Engineer: The target has a methionine exposed on a helix, right beside a phenylalanine. What protein is this?

Analyst: An HPr family phosphocarrier protein from an Oscillospiraceae bacterium. Every structure and binding effect here is predicted by computer, not measured.

Engineer: The target sequence is: MTIRFASVNDIKEFVSIATVQPFSIRVDDGEHCVNATSFMEMCTLDFRKPLAVDAGSAENEAQLALAAQNYIAS

The starting 93-residue minibinder is: SIVEIFMEMFKRFLRRFRKSVSGRKRELFERLKERYEKKLREILKRFIKQFEEEMKAKGKKAKKEDEEKLVSQLKLIMENFMEEFIEVIEKHN

The two are predicted to dock like this:
């Protein structure tokens, strides 16, 4: 799935959501792929671009998509 | 510069926190300190550059409100770096 952020507050909220999930989540801007549970790492991504999310399985992605609805890009 | 103001605040935080770090964790502290300082500086510079580009694209008048919003975002970044740094050090065993 693909996500987008409009502010630093969005990033912090997404990191909080990712941190409570029982599976690993990585986020990729096409040049860097980082751990979604680290705010510092997430800040290294280019937020002007849509970001690719990998939660390991389709079931995990569906669960994450429900929790992070506000950040899903079309 | 605003970058150096935030970096000095972060370095002061590190100096205070170091006093509470046990000798066993001091090596980890020093490695993470260098990494976090480098990344914080890079990220602050990038946000300022993006802000400047955005203001030019919008007809080039930065209002006081826009500048206050930028400063608020930079502060939030620094504060979250501090929180994460503490968590990483304290949870390391």
């Amino acid at each position: 799935m693909t996500i987008r952020f409009a502010s630093v507050n969005d990033i912090k909220e997404f990191v909080s959501i990712a941190t409570v999930q029982p599976f690993s989540i990585r986020v990729d801007d096409g040049e860097h792929c980082v751990n979604a549970t680290s705010f510092m790492e997430m800040c290294t991504l280019d937020f002007r671009k849509p970001l690719a999310v990998d939660a390991g399985s389709a079931e995990n992605e569906a669960q994450l998509a429900l929790a992070a609805q506000n950040y899903i890009a079309s | 510069s605003i970058v150096e103001i935030f970096m000095e605040m972060f370095k002061r935080f590190l100096r205070r926190f170091r006093k509470s770090v046990s000798g066993r964790k001091r090596e980890l502290f020093e490695r993470l300190k260098e990494r976090y300082e480098k990344k914080l500086r890079e990220i602050l510079k990038r946000f300022i550059k993006q802000f400047e580009e955005e203001m030019k694209a919008k007809g080039k008048k930065a209002k006081k409100e826009d500048e206050e919003k930028l400063v608020s975002q930079l502060k939030l970044i620094m504060e979250n770096f501090m929180e994460e740094f503490i968590e990483v050090i304290e949870k390391h065993n």

How do they meet?

Analyst: Binder helix 2 runs past that methionine, M40, to the target's loop at L45 to R48. Helix 3 covers target V8, N9, K12, S38 and F39. Each round changes the binder and compares it with the reference, the best design so far.

Engineer: What does E84T do, on helix 3?

Analyst: It ranks far worse. Binder E84 hydrogen-bonds to target S38 and the backbone of F39, whereas the threonine variant has no reliable placement. Threonine is probably too short, and it lacks the carboxylate.

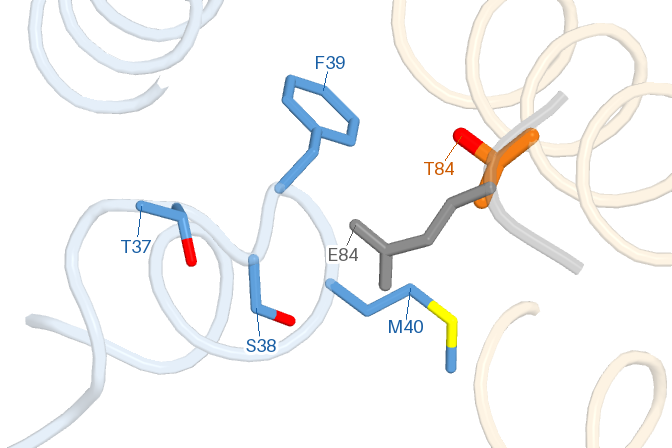
Binder change E84T near target S38, F39 and M40, with the old side chain gray, the new one orange and target residues blue. Dashes in these pictures mark polar contacts in a single prediction; the text goes by what most predictions agree on, which may be fewer bonds.

Engineer: And Y36W, K39N, R46K and N80D together?

Analyst: That is a much poorer predicted binder. W36 and N39 still touch target M40, and D80 forms a salt bridge with target K12. However, K46 lacks arginine's hold on target T44, and helix 3 loses some contact with target V8 and N9. No single change can be blamed.

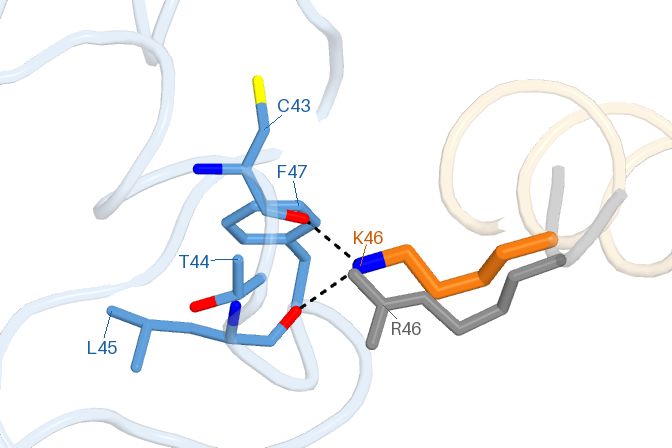
R46K beside target C43, T44 and L45.

Engineer: What about E84Q?

Analyst: It is predicted to be very harmful, leaving no dependable binding arrangement. Glutamine matches glutamate's length but is neutral, which suggests that the bonds to target S38 and F39 need a charged acceptor.

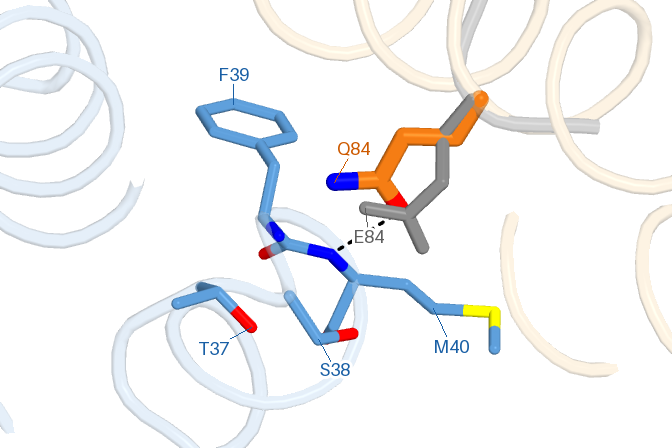
E84Q near target S38, F39 and M40.

Engineer: How does Y36H fare, on helix 2?

Analyst: It ranks worse. Both rings rest on target M40, so the contacts alone don't explain it. Histidine, smaller and more polar, may cover methionine less well.

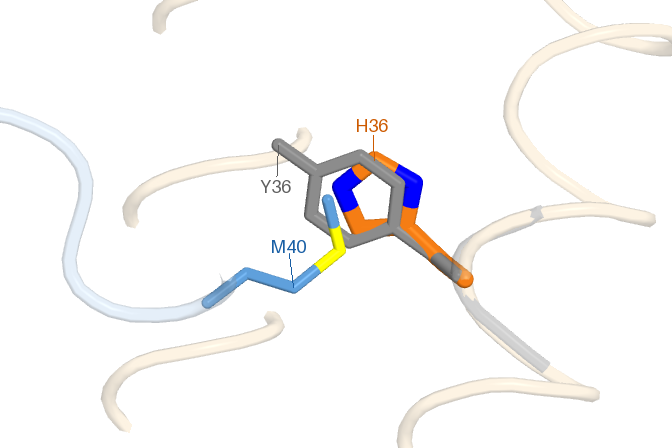
Y36H against target M40.

Engineer: Suppose helix 3 takes Q73D, F81H, E83K and E84L.

Analyst: The result ranks far worse and cannot be placed with confidence. The old residues touched target V8, covered F39, M40 and C43, paired with K12 and bonded to S38. Losing E84 might suffice, though a lysine facing target K12 could also hurt.

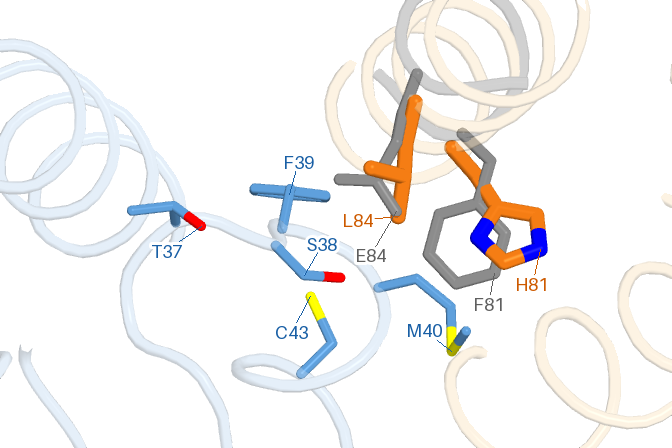
E84L and F81H overlaid on the earlier pose, near target S38, F39, M40 and C43.

Engineer: What of I43M, L76H, I77Y and E84Q?

Analyst: They make a poorer predicted binder, which sits differently on the target. The original side chains met target C43, V8, N9, F39 and S38; none of their replacements keeps a stable contact. Their separate effects are unknown.

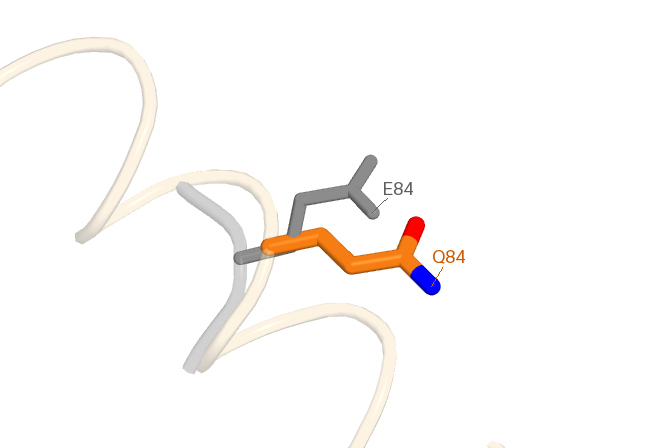
E84Q with the old binder overlaid on the new pose, and no target residue near enough to draw.

Engineer: What happens with Q50W, on helix 2?

Analyst: It is predicted to be helpful and becomes the reference. Glutamine touched only target R48, while tryptophan lies against D46, F47 and R48. Its broad ring probably buries more of this loop, outweighing binder I77's lost contact with target F39.

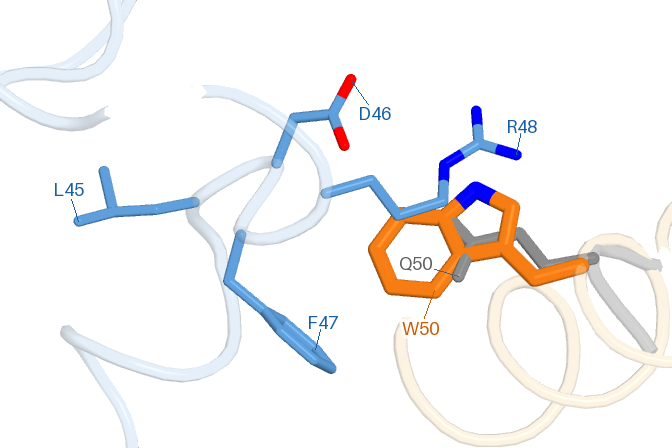
Q50W at target D46, F47 and R48.

Engineer: And R35Q, earlier on that helix?

Analyst: The change is predicted to be harmless, but brings no gain and isn't kept. In this reference, arginine only grazes target M40 and E41, and glutamine grazes M40, so little seems at stake.

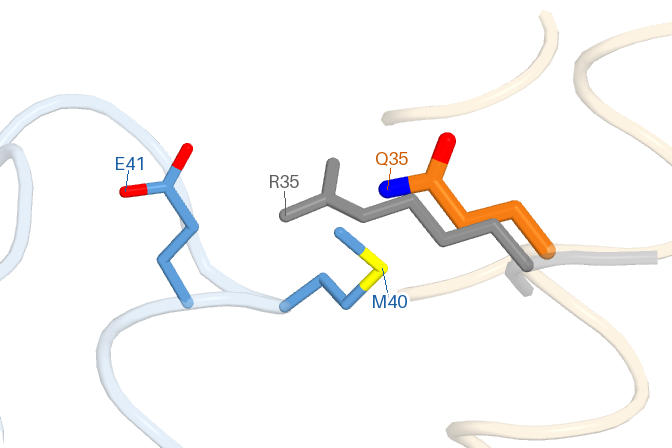
R35Q near target M40 and E41.

Engineer: Where does L76F leave us, on helix 3?

Analyst: With a better predicted binder, our new reference. Phenylalanine keeps leucine's contacts with target V8 and N9 and also reaches K12 and F39. The ring likely fills the space between lysine's hydrocarbon stem and the target's phenylalanine.

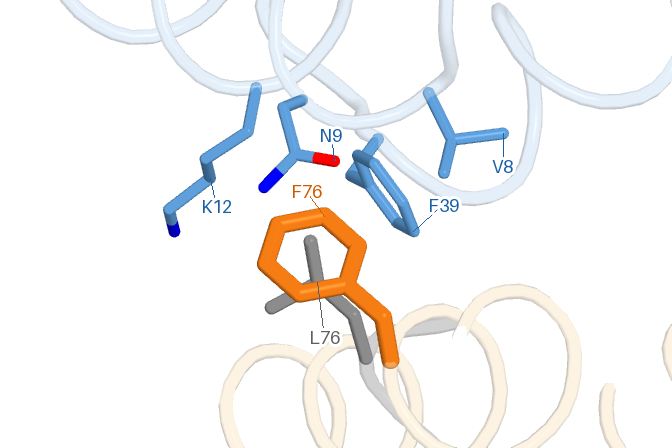
L76F among target V8, N9, K12 and F39.

Engineer: How about E27A, R46K, F47I and N80G?

Analyst: The set ranks better, and all four carry forward. Position 27 has no lasting target contact either way. K46 here retains the hydrogen bonds to the backbone of target C43, T44 and L45. Binder I47 keeps target F47 but lets go of V8, which binder Q73 now touches. G80 gives up the bond to target K12, and binder F81 leaves target C43. These contacts don't account for the gain, and no one change earns the credit.

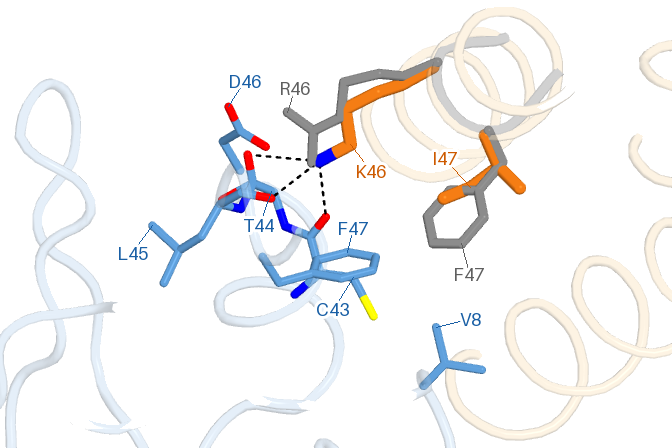
R46K and F47I near target V8, C43, T44, L45 and F47.

Engineer: What does Y36E do?

Analyst: It is predicted to be harmful. Glutamate still touches target M40, but binder R35 and K39 lose that contact, and R35 loses the salt bridge it now makes with target E41. As with histidine, a smaller, more polar group seems ill suited to methionine.

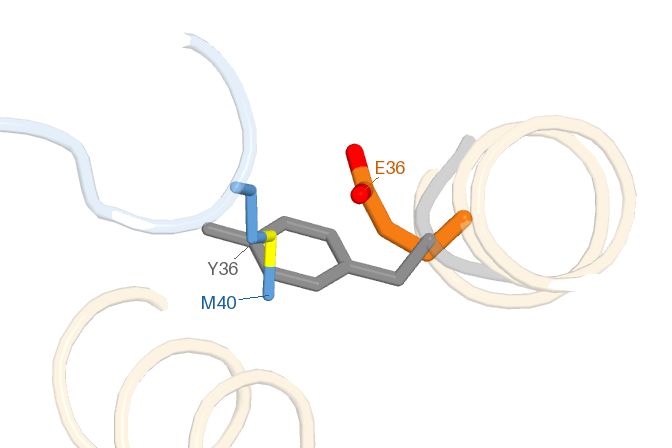
Y36E against target M40.

Engineer: And Y36F, I43Y, K46W and F76I together?

Analyst: They rank far worse. F36 stays on target M40, but Y43 loses target T44, and I76 only brushes the patch that phenylalanine covered. W46 lies on target D46 to R48, giving up lysine's backbone bonds. Any of these losses could contribute.

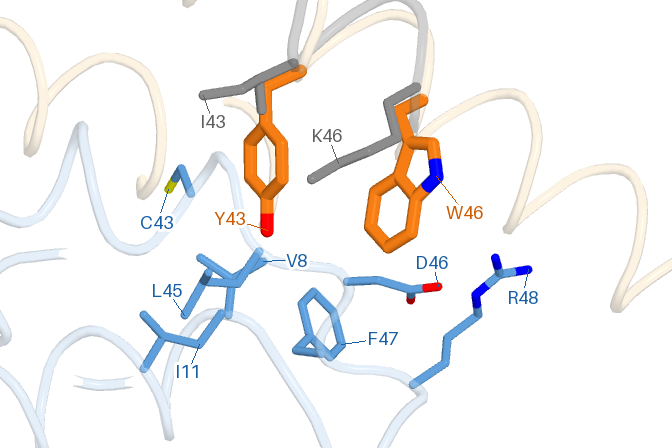
K46W and I43Y near target C43, L45, D46, F47 and R48.

Engineer: What about E84L alone?

Analyst: It gives a much poorer predicted binder with no trustworthy placement. In this reference, E84 bonds to target S38 and the backbones of both F39 and M40. Leucine's side chain cannot accept hydrogen bonds, so it presumably leaves those groups without a partner.

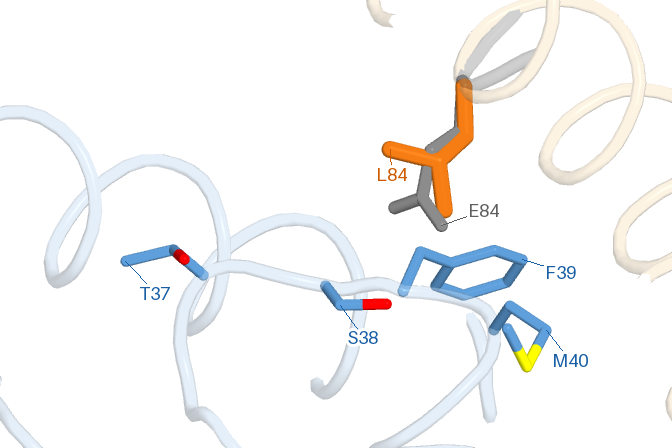
E84L overlaid on the earlier pose, near target S38, F39 and M40.

Engineer: How does K39L fare, on helix 2?

Analyst: It ranks about level, so the reference stands. Leucine keeps target M40 and adds T44, without evident benefit. Lysine's hydrocarbon stem may already cover the methionine adequately.

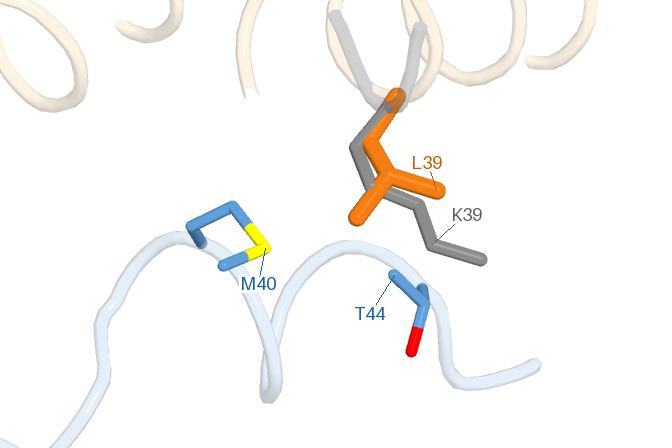
K39L beside target M40 and T44.

Engineer: Suppose we take R35Y, I43E, F81W and E84D.

Analyst: That is predicted to be very harmful, and the binder's position becomes uncertain. The changes remove the charge paired with target E41, put an acid by C43, enlarge the ring on F39 and M40, and shorten the carboxylate's reach toward S38. Aspartate may be too short, but this round cannot isolate that.

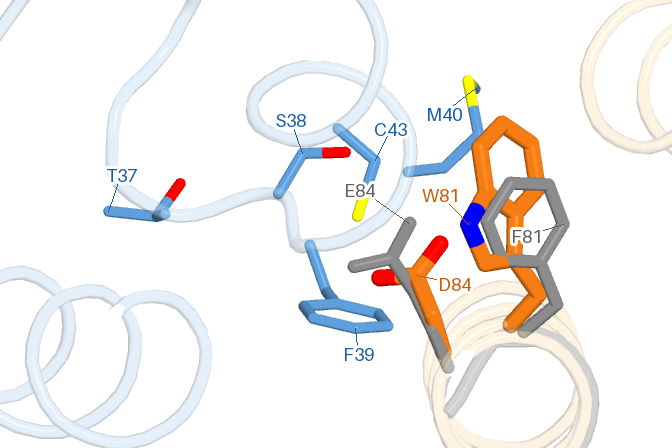
E84D and F81W overlaid on the earlier pose, near target S38, F39, M40 and C43.

Engineer: What of Y36W, E53D, I77R and E83Q?

Analyst: This variant ranks far worse, with no convincing docked arrangement despite keeping E84. The originals touched target M40 and V8 and formed salt bridges with target R48 and K12. Disturbing those pairs or putting arginine against valine could each be costly.

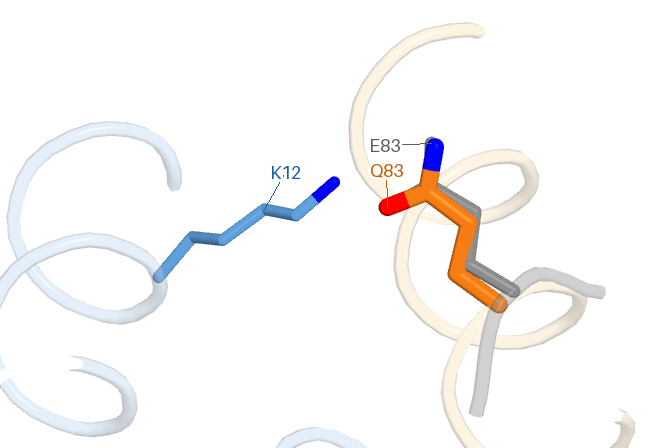
E83Q overlaid on the earlier pose, near target K12.

Engineer: And G80E, on helix 3?

Analyst: It is predicted to be harmless, though no better, and isn't kept. Glycine scarcely met target K12 and F39; glutamate touches both and pairs with K12. But binder E83 loses its own bridge to K12, and E84 its bond to target M40, so the gains and losses may cancel.

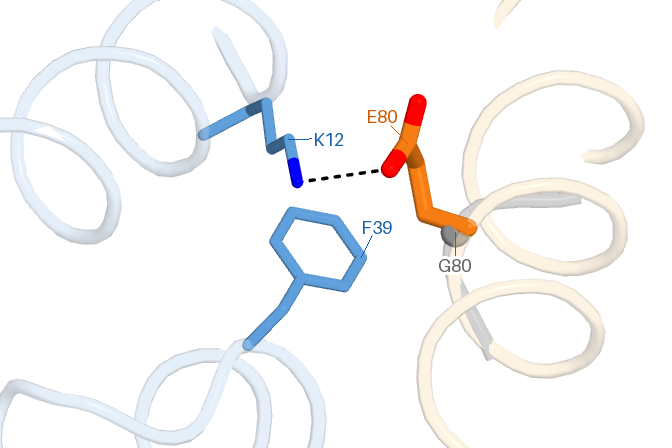
G80E beside target K12 and F39.

Engineer: Which design is best overall?

Analyst: The one carrying E27A, R46K, F47I, Q50W, L76F and N80G. It ranks far better than the start, and its interface is predicted with confidence.

Its sequence is: SIVEIFMEMFKRFLRRFRKSVSGRKRALFERLKERYEKKLREILKKIIKWFEEEMKAKGKKAKKEDEEKLVSQLKFIMEGFMEEFIEVIEKHN

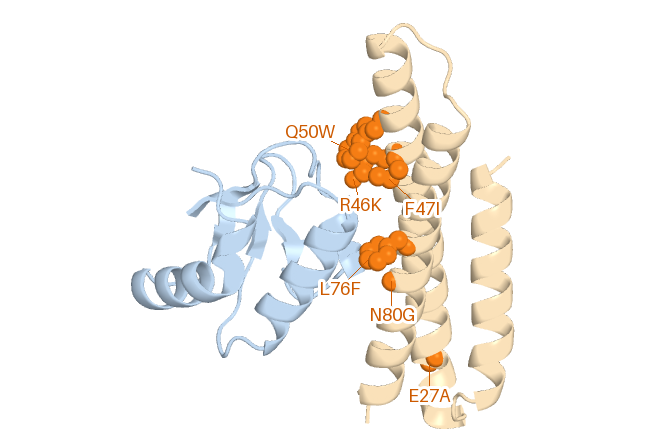
The final complex, with the target pale blue, the binder pale orange and side chains that differ from the start as orange spheres.

Engineer: What does this target want from a binder?

Analyst: The predictions favor glutamate at binder position 84, bonding to target S38 and the neighbouring backbone. They also favor broad aromatic rings: W50 on the target's D46 to R48 loop, F76 on its V8, N9, K12 and F39 patch, and Y36 on its M40.

The best design also has K46 bonding to the target's C43 to L45 backbone, hydrophobic I43, I47, I77 and F81 across the middle, and E53 and E83 paired with target R48 and K12. These were varied only in groups, so their individual importance is less certain. Binder positions 35, 39 and 80 each tolerate the single change tried.

Avoid replacing E84, even with glutamine, and avoid smaller polar side chains at 36.